The starting design is a 70-residue minibinder that lays its first strand along the edge of a β-sheet in the target, phosphopantetheine adenylyltransferase from a Terrabacteria group organism. Nothing here has been tested at the bench: the structures and all changes in binding come from computation.

Target sequence: MSKNTVMKKGLYPGSFDPLTLGHLDVIERASELVDVLHIVIADNPKKKFSFTAEERVEMIKKSTAHIPNILISYTSDLVVRYADKHSIKVLFRGLRNIADYENEYMLYQFNKNLNPNVETVVLFPSSRNHFVSSSSIKELVYHDADISLYIPEQIIDMVIKKLSKLK

Starting design: EYLAYLRLGGVYFYFSKKGRVLAYDKNEKKFYRFDFNDPKDRKRFRDKFGEDLLDYIEDNLEFFKEQFKR

Predicted structure:
């Protein structure tokens, strides 16, 4: 048997700080399009995150128990360099709204200049999951608002506990 | 403490420092441990999980080793 069973790989990068239902929607749909989805947590040492890289890995692991074909890791390198090192040619991005499109288009152009072998696939959101960012979750917790509609059920308590201590 | 986590083919793989891999096979409900720096363990991995999965992991293993060495 030849090595034609080499894994078709996709890349979904993000901070996931914390993971949202919008992120999970992308993960679920992207994982069906590839043999292995690399969910890669951005770990920029110059940026302050509310959750450690290990906490973010755990949130994704818990929330994706139903998805059979994922790799979860983290990197401080450029996303397109990660893609090159792992021979990944497909980069998944989610879009929440028109303002995100402008930013995503500029990022796409920048990434294509750095690595023209990587194609970006943009997934439009499912209507019920897409409009709340990780930053909005932090704002909701700051005001003691209910976040249960925007965060995977498996991590709600962890997210509330951590963000409440940061107040 | 794991640097990466792979779920594939009904097996959960945990990649940690010094090239160690812990595999949990859901069907057997058993853990297996491998040191990918040891040729005997790579052979044992190939015999249990197949050449294609070993090739995939080895293609990505140098990245994980670099994460360990900083």

Binder Y5 and R7 pair backbone to backbone with target I72 and I70, while binder L6 and L8 pack against the neighbouring surface. The binder's second helix lies alongside, with Y56 at target M7, K9, V36 and H38, and N60 and F63 near the target helix carrying H86. Each variant is compared with the baseline, the best design so far.

## Variant 1

The mutations are L3→I/L6→F/L8→I/Y56→F. In the first strand, L3 grazes target S73 and Y74, L6 rests on target L71, and L8 on target M7, V36 and N69. Y56 packs nearby and hydrogen-bonds to target H38.

The modelled interaction gets weaker, and the binder has no reliable placement. Phenylalanine lacks the hydroxyl that could bond to H38, but the reshaped strand may matter as much.

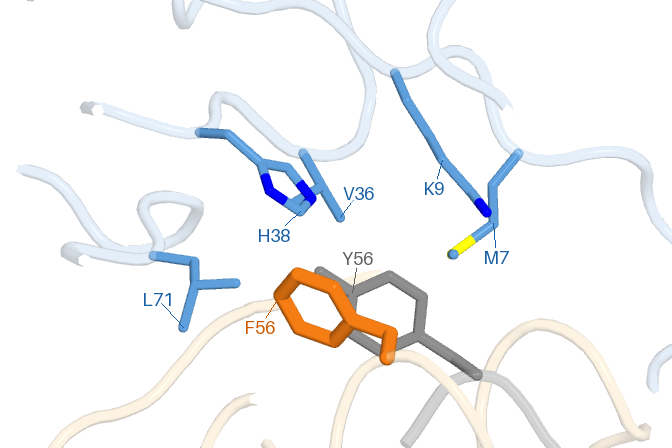
Y56→F near target M7, K9, V36 and H38, with the old side chain gray, the new one orange and target residues blue. Each close-up shows one of several predicted models, with close polar atoms joined by dashes; the text follows the consensus of the predictions, so the two can differ.

## Variant 2

L8→A, on its own, shortens the strand residue that touches target M7, V36 and N69.

This weakens the modelled interaction and leaves the pose uncertain. A methyl group probably cannot cover the largely nonpolar patch that leucine reaches.

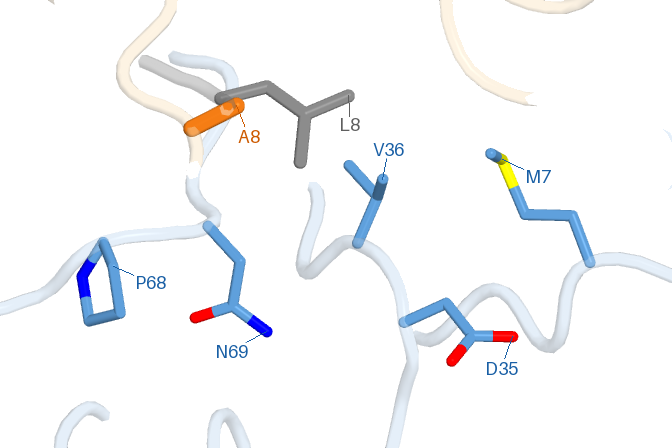
L8→A beside target M7, V36 and N69.

## Variant 3

This variant carries R7→W/N60→Y/F63→Y/F64→L. R7 hydrogen-bonds to the backbone of target K61, T64 and I67. On the second helix, N60 bonds to target H86, F63 lies against target Y82, K85 and H86, and F64 brushes target L71.

The modelled interaction is weaker, with no dependable pose. Tryptophan cannot reproduce arginine's spread of hydrogen-bond donors, a plausible cause that is not separated from the helix changes.

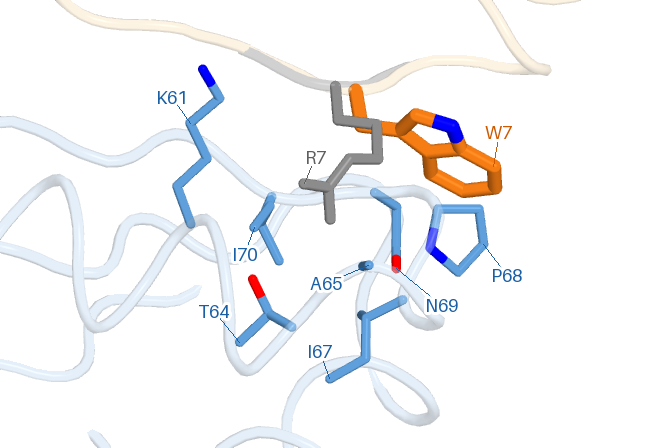
R7→W with target K61, T64, I67, P68 and I70.

## Variant 4

N60→E replaces a neutral amide on the second helix that touches and hydrogen-bonds to target H86.

The modelled interaction gets much stronger, and this variant becomes the baseline. E60 keeps a hydrogen bond to H86 and adds a salt bridge with target K9, while binder F64 now packs on target S73. Glutamate's extra length and negative charge appear to suit a spot between lysine and histidine.

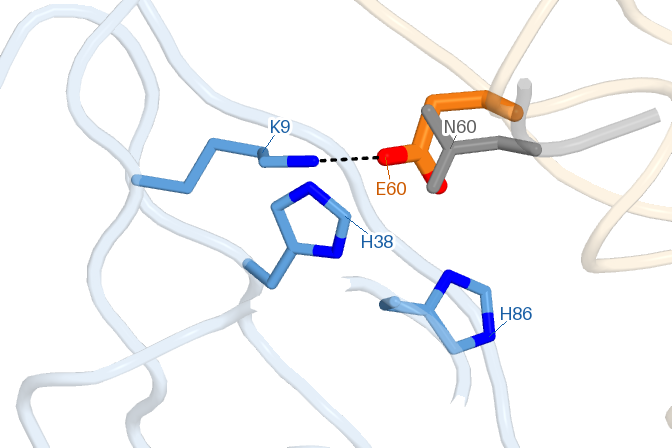
N60→E among target K9, H38 and H86.

## Variant 5

L8→A/F15→V/Y56→A/F63→M changes both strands and helix. In the baseline, L8 meets target N69, F15 in the second strand meets target L71, Y56 covers target M7, K9 and V36 and bonds to H38, and F63 meets target K85 and H86.

A much weaker modelled interaction follows, without a settled pose. L8→A was already unfavorable alone, and removing the aromatic rings probably strips away more packing.

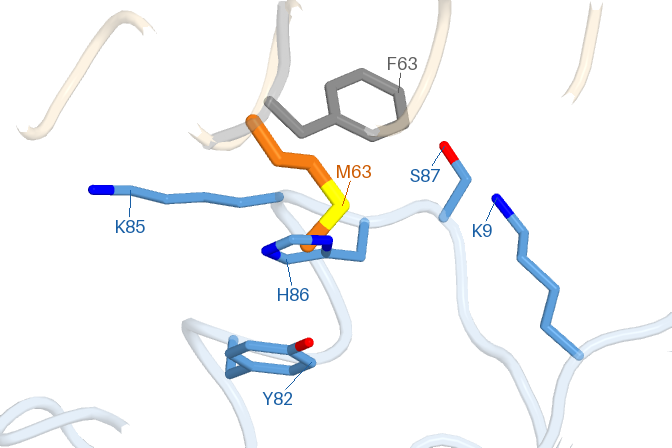
F63→M near target K85, H86 and S87.

## Variant 6

L6→I/E60→G alters the leucine on target L71 and the glutamate that engages target K9 and H86.

The modelled interaction weakens sharply and the binder's position becomes unclear. Glycine cannot make a salt bridge and tends to loosen helices, though a cost from isoleucine cannot be excluded.

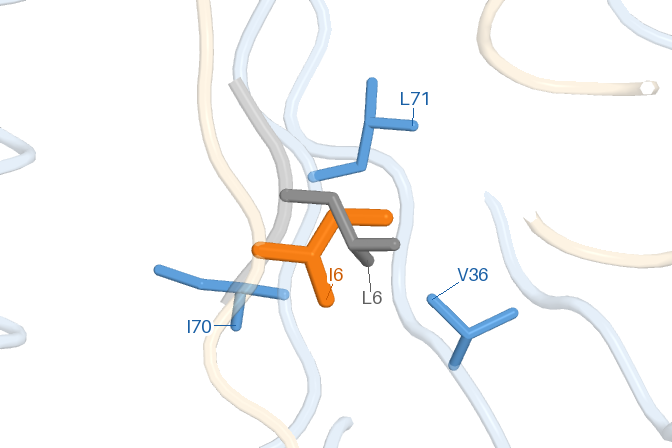
L6→I beside target V36, I70 and L71.

## Variant 7

E66→D/Q67→K falls late in the second helix. E66 has no lasting contact with the target, whereas Q67 hydrogen-bonds to target T75 and the backbone of Y74.

The result is a weaker modelled interaction. K67 keeps the bond to Y74 but loses the one to T75, and D66 makes no steady contact. The lost bond may contribute, as may aspartate's poorer fit to a helix.

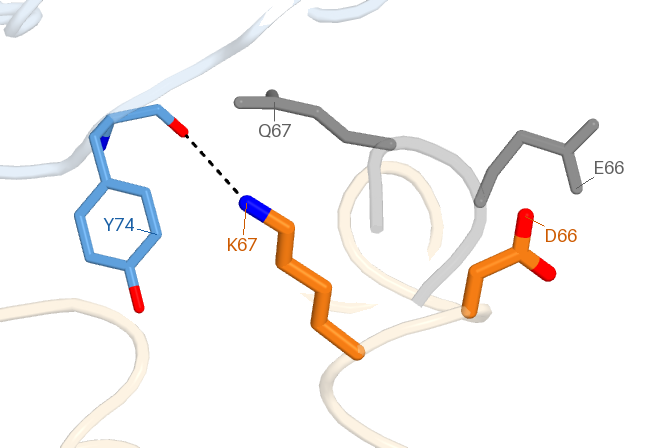
Q67→K and E66→D, shown with target Y74.

## Variant 8

The mutations are L6→A/F63→Y/F64→Y/Q67→E. L6 touches target L71, F63 target K85 and H86, and F64 target L71, S73 and H86. Q67 bonds to target Y74 and T75.

The modelled interaction is essentially unchanged, so the baseline stays. A6 still reaches L71, Y63 adds packing on target Y82, and E67 trades the hydrogen bonds for a salt bridge with K85. Y64 only skims L71 and S73, and binder R7 loses a hydrogen bond to target T64. Gains and losses may be cancelling.

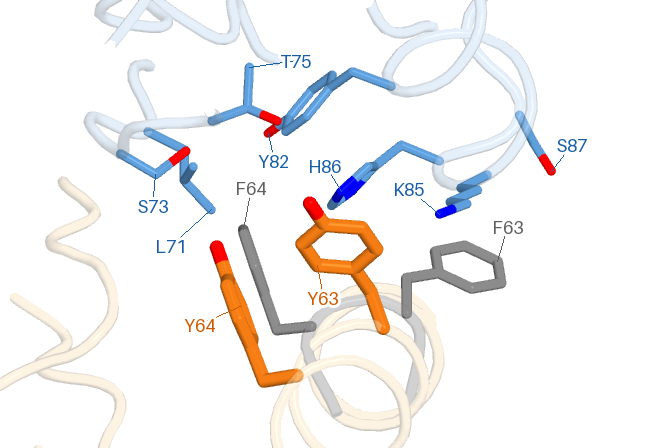
F63→Y and F64→Y near target L71, S73, Y82, K85 and H86.

## Variant 9

Next comes A4→M/L6→D/F63→I/F68→L. A4 and L6 both sit against target L71, F63 rests on target K85 and H86, and F68 lightly touches target Y74.

The modelled interaction becomes far weaker, and no clear pose emerges. Putting a charged aspartate against nonpolar L71 is one likely cost, and methionine could crowd the space alanine occupied.

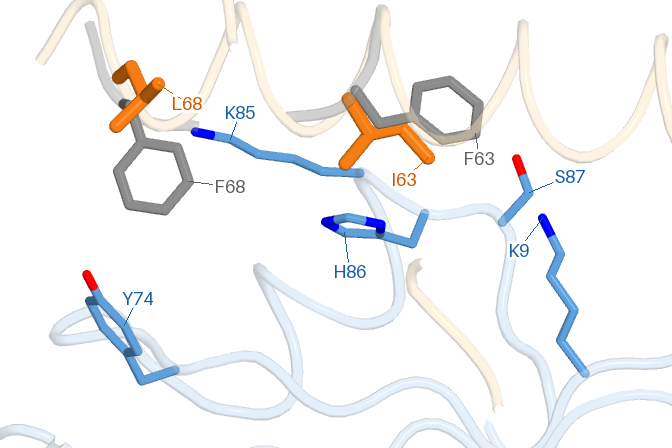
F63→I and F68→L with target Y74, K85 and H86.

## Variant 10

L8→V/F64→L/Q67→N/F68→L makes each side chain smaller. L8 contacts target N69, and F64 target L71, S73 and H86. Q67 bonds to target Y74 and T75, and F68 grazes Y74.

Here the modelled interaction gets much weaker, with the placement unresolved. The chemistry is broadly conserved, so lost reach and volume are plausible causes.

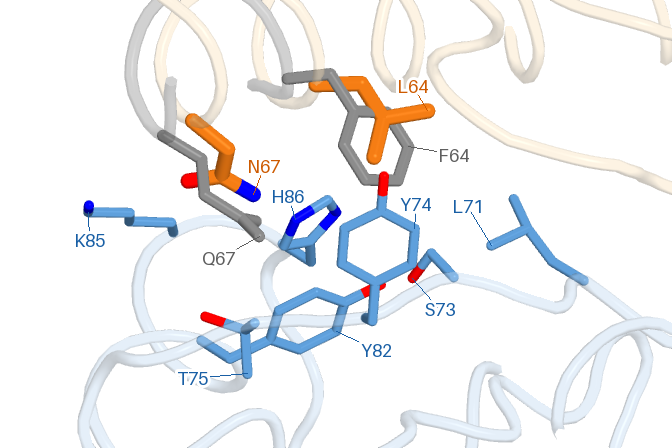
Q67→N and F64→L near target L71, S73, Y74 and T75.

## Variant 11

F49→Y/F68→Y adds a hydroxyl to each ring. F49, in the first helix, makes no steady target contact, and F68 only brushes target Y74.

The modelled interaction strengthens, and both mutations enter the baseline. Y68 hydrogen-bonds to the backbone of Y74, and binder L8 regains its packing on target M7. The new bond is the most visible explanation, but Y49, still without a steady contact, could help indirectly.

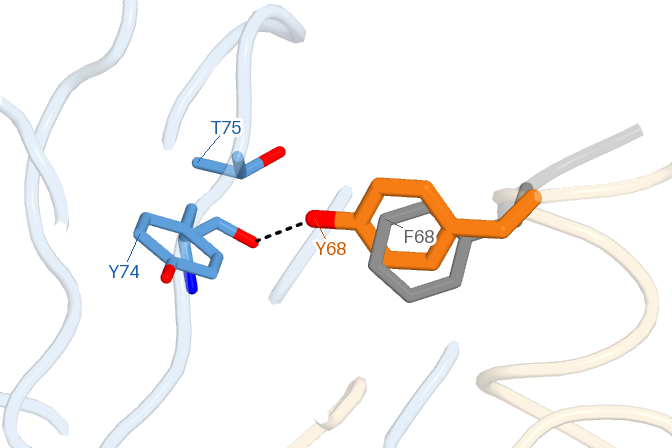
F68→Y beside target Y74 and T75.

## Variant 12

Y5→H changes the strand residue that packs on target K61 and I72 and pairs with the I72 backbone.

The modelled interaction is much weaker and the pose is in doubt. Histidine could make the same backbone bond, so its smaller, more polar ring probably fits less well against isoleucine and the hydrocarbon stem of lysine.

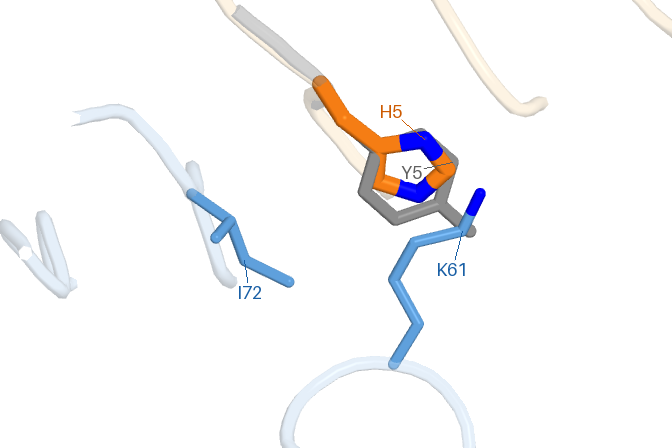
Y5→H next to target K61 and I72.

## Variant 13

This variant is Y5→F/F13→L/K18→Y/F63→Y. Y5 lies on target K61 and I72, and F63 on target K85 and H86. Neither F13, in the second strand, nor K18, in a loop, holds a target contact.

The modelled interaction gets weaker. F5 preserves tyrosine's contacts, Y63 adds target Y82, and binder R7 gains a backbone bond to target N69. However, binder L8 comes off target M7, and binder F64 off target L71 and S73. The binder may have shifted, though the contacts do not reveal which mutation is responsible.

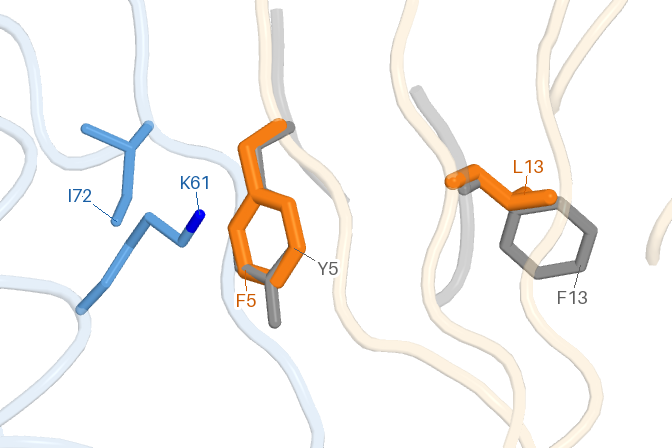
Y5→F and F13→L, shown with target K61 and I72.

## Variant 14

In L3→R/L6→I/F15→K/E60→M, the original L3 skims target S73 and Y74, L6 and F15 pack on target L71, and E60 engages target K9 and H86.

The modelled interaction weakens greatly, leaving no trustworthy pose. Methionine cannot pair with the charge on K9, and lysine brings a charge toward nonpolar L71. Either could be costly.

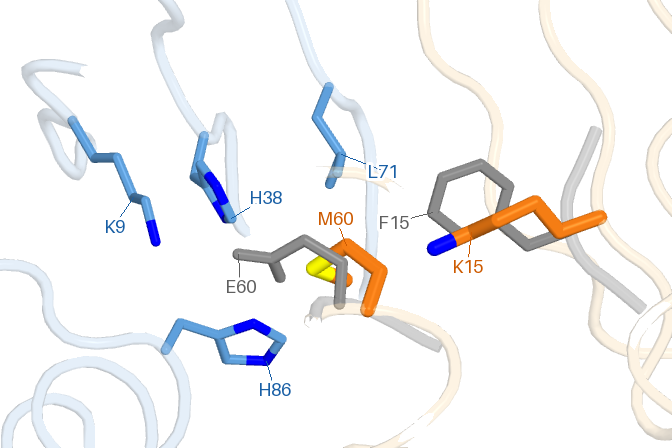
E60→M and F15→K with target K9, H38, L71 and H86.

## Variant 15

R7→E reverses a charge in the first strand. In the baseline, R7 hydrogen-bonds to target T64 and to the backbone of T64 and I67, packs on target P68 and I70, and pairs with the I70 backbone.

The modelled interaction gets far weaker, and the binder cannot be placed with confidence. Arginine can donate hydrogen bonds to backbone carbonyls where a target helix ends. Glutamate is shorter and an acceptor, so it would probably face those oxygens unfavorably.

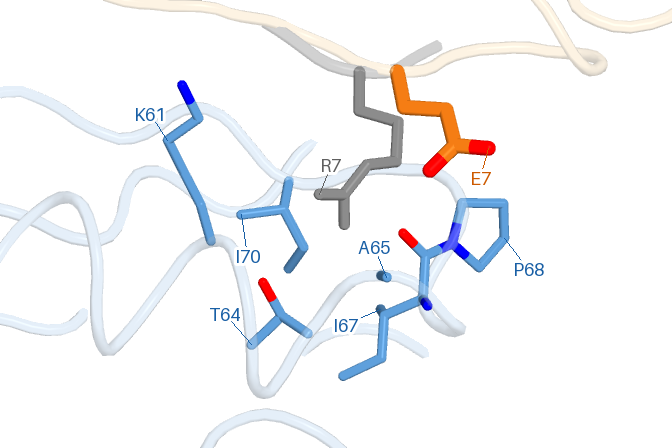
R7→E near target K61, T64, I67, P68 and I70.

## Variant 16

Y5→L/F63→S removes the ring on target K61 and I72 and the ring on target K85 and H86.

The outcome is a weaker modelled interaction. L5 keeps the backbone pairing and the K61 contact but no longer packs on I72. S63 touches H86 and bonds to the K85 backbone. Binder Y12 picks up target K61 and binder E60 target H38, but the contacts of binder L8, Q67 and Y68 with target M7, T75 and Y74, respectively, disappear. The losses apparently outweigh the gains.

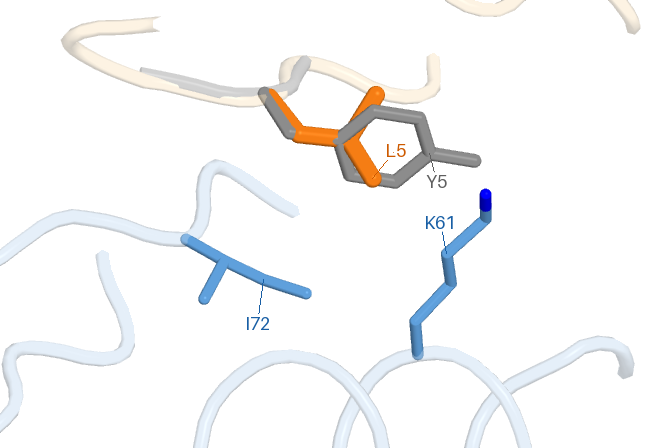
Y5→L against target K61 and I72.

## Variant 17

L3→V/Y12→E/K48→R/D52→E works around the margins. L3 grazes target S73 and Y74, and D52, early in the second helix, grazes target T5 and M7. Y12 and K48 have no steady target contact.

The modelled interaction gets stronger, making this the baseline. E52 packs on M7, perhaps thanks to its extra methylene, while V3 stays in light contact and E12 and R48 hold none. Binder Y14 gains a hydrogen bond to target K61, and binder Q67 loses its bond to target T75. No mutation can be credited individually.

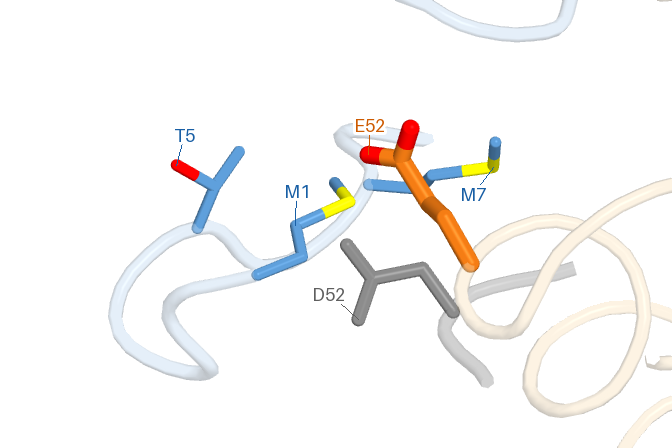
D52→E near target M1, T5 and M7.

## What the target wants

The best design overall is variant 17, which carries L3→V/Y12→E/K48→R/F49→Y/D52→E/N60→E/F68→Y. Its modelled interaction is much stronger than that of the starting design, and its interface is predicted with confidence.

Final design: EYVAYLRLGGVEFYFSKKGRVLAYDKNEKKFYRFDFNDPKDRKRFRDRYGEELLDYIEDELEFFKEQYKR

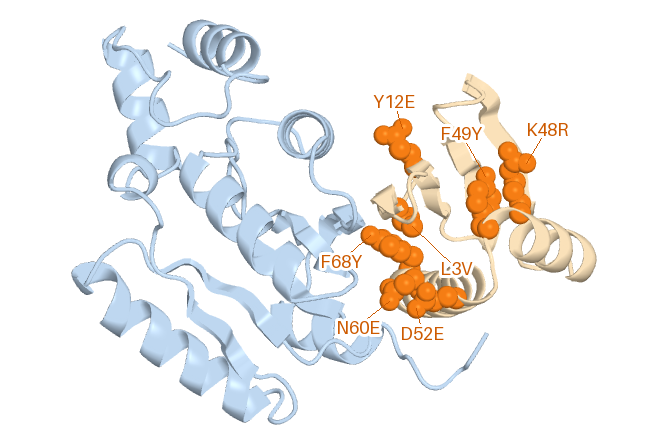
The whole final complex, with the target pale blue, the binder pale orange and side chains that differ from the start as orange spheres.

The predictions favor a binder strand paired with target I70 and I72. Single mutations support tyrosine at binder position 5 to cover target K61 and I72, arginine at 7 to bond to the target backbone around T64 and I67, and leucine at 8 for target M7, V36 and N69. On the second helix, the clearest predicted gain is glutamate at 60, between target K9 and H86.

Other preferences rest on combined mutations and are less certain. They point to nonpolar binder residues at 4, 6 and 15 around target L71, tyrosine at 56 to pack and bond to target H38, and aromatic rings at 63 and 64 near target H86. Glutamine at 67 and tyrosine at 68 can reach the backbone of target Y74, although the bond from 68 is not among the final design's steady contacts. Glutamate at 52 adds packing on target M7.

The predictions argue against histidine at binder position 5, an acid at 7 and alanine at 8. More tentatively, they also disfavor losing the carboxylate at 60, placing a charge against target L71, and shrinking several packing side chains at once.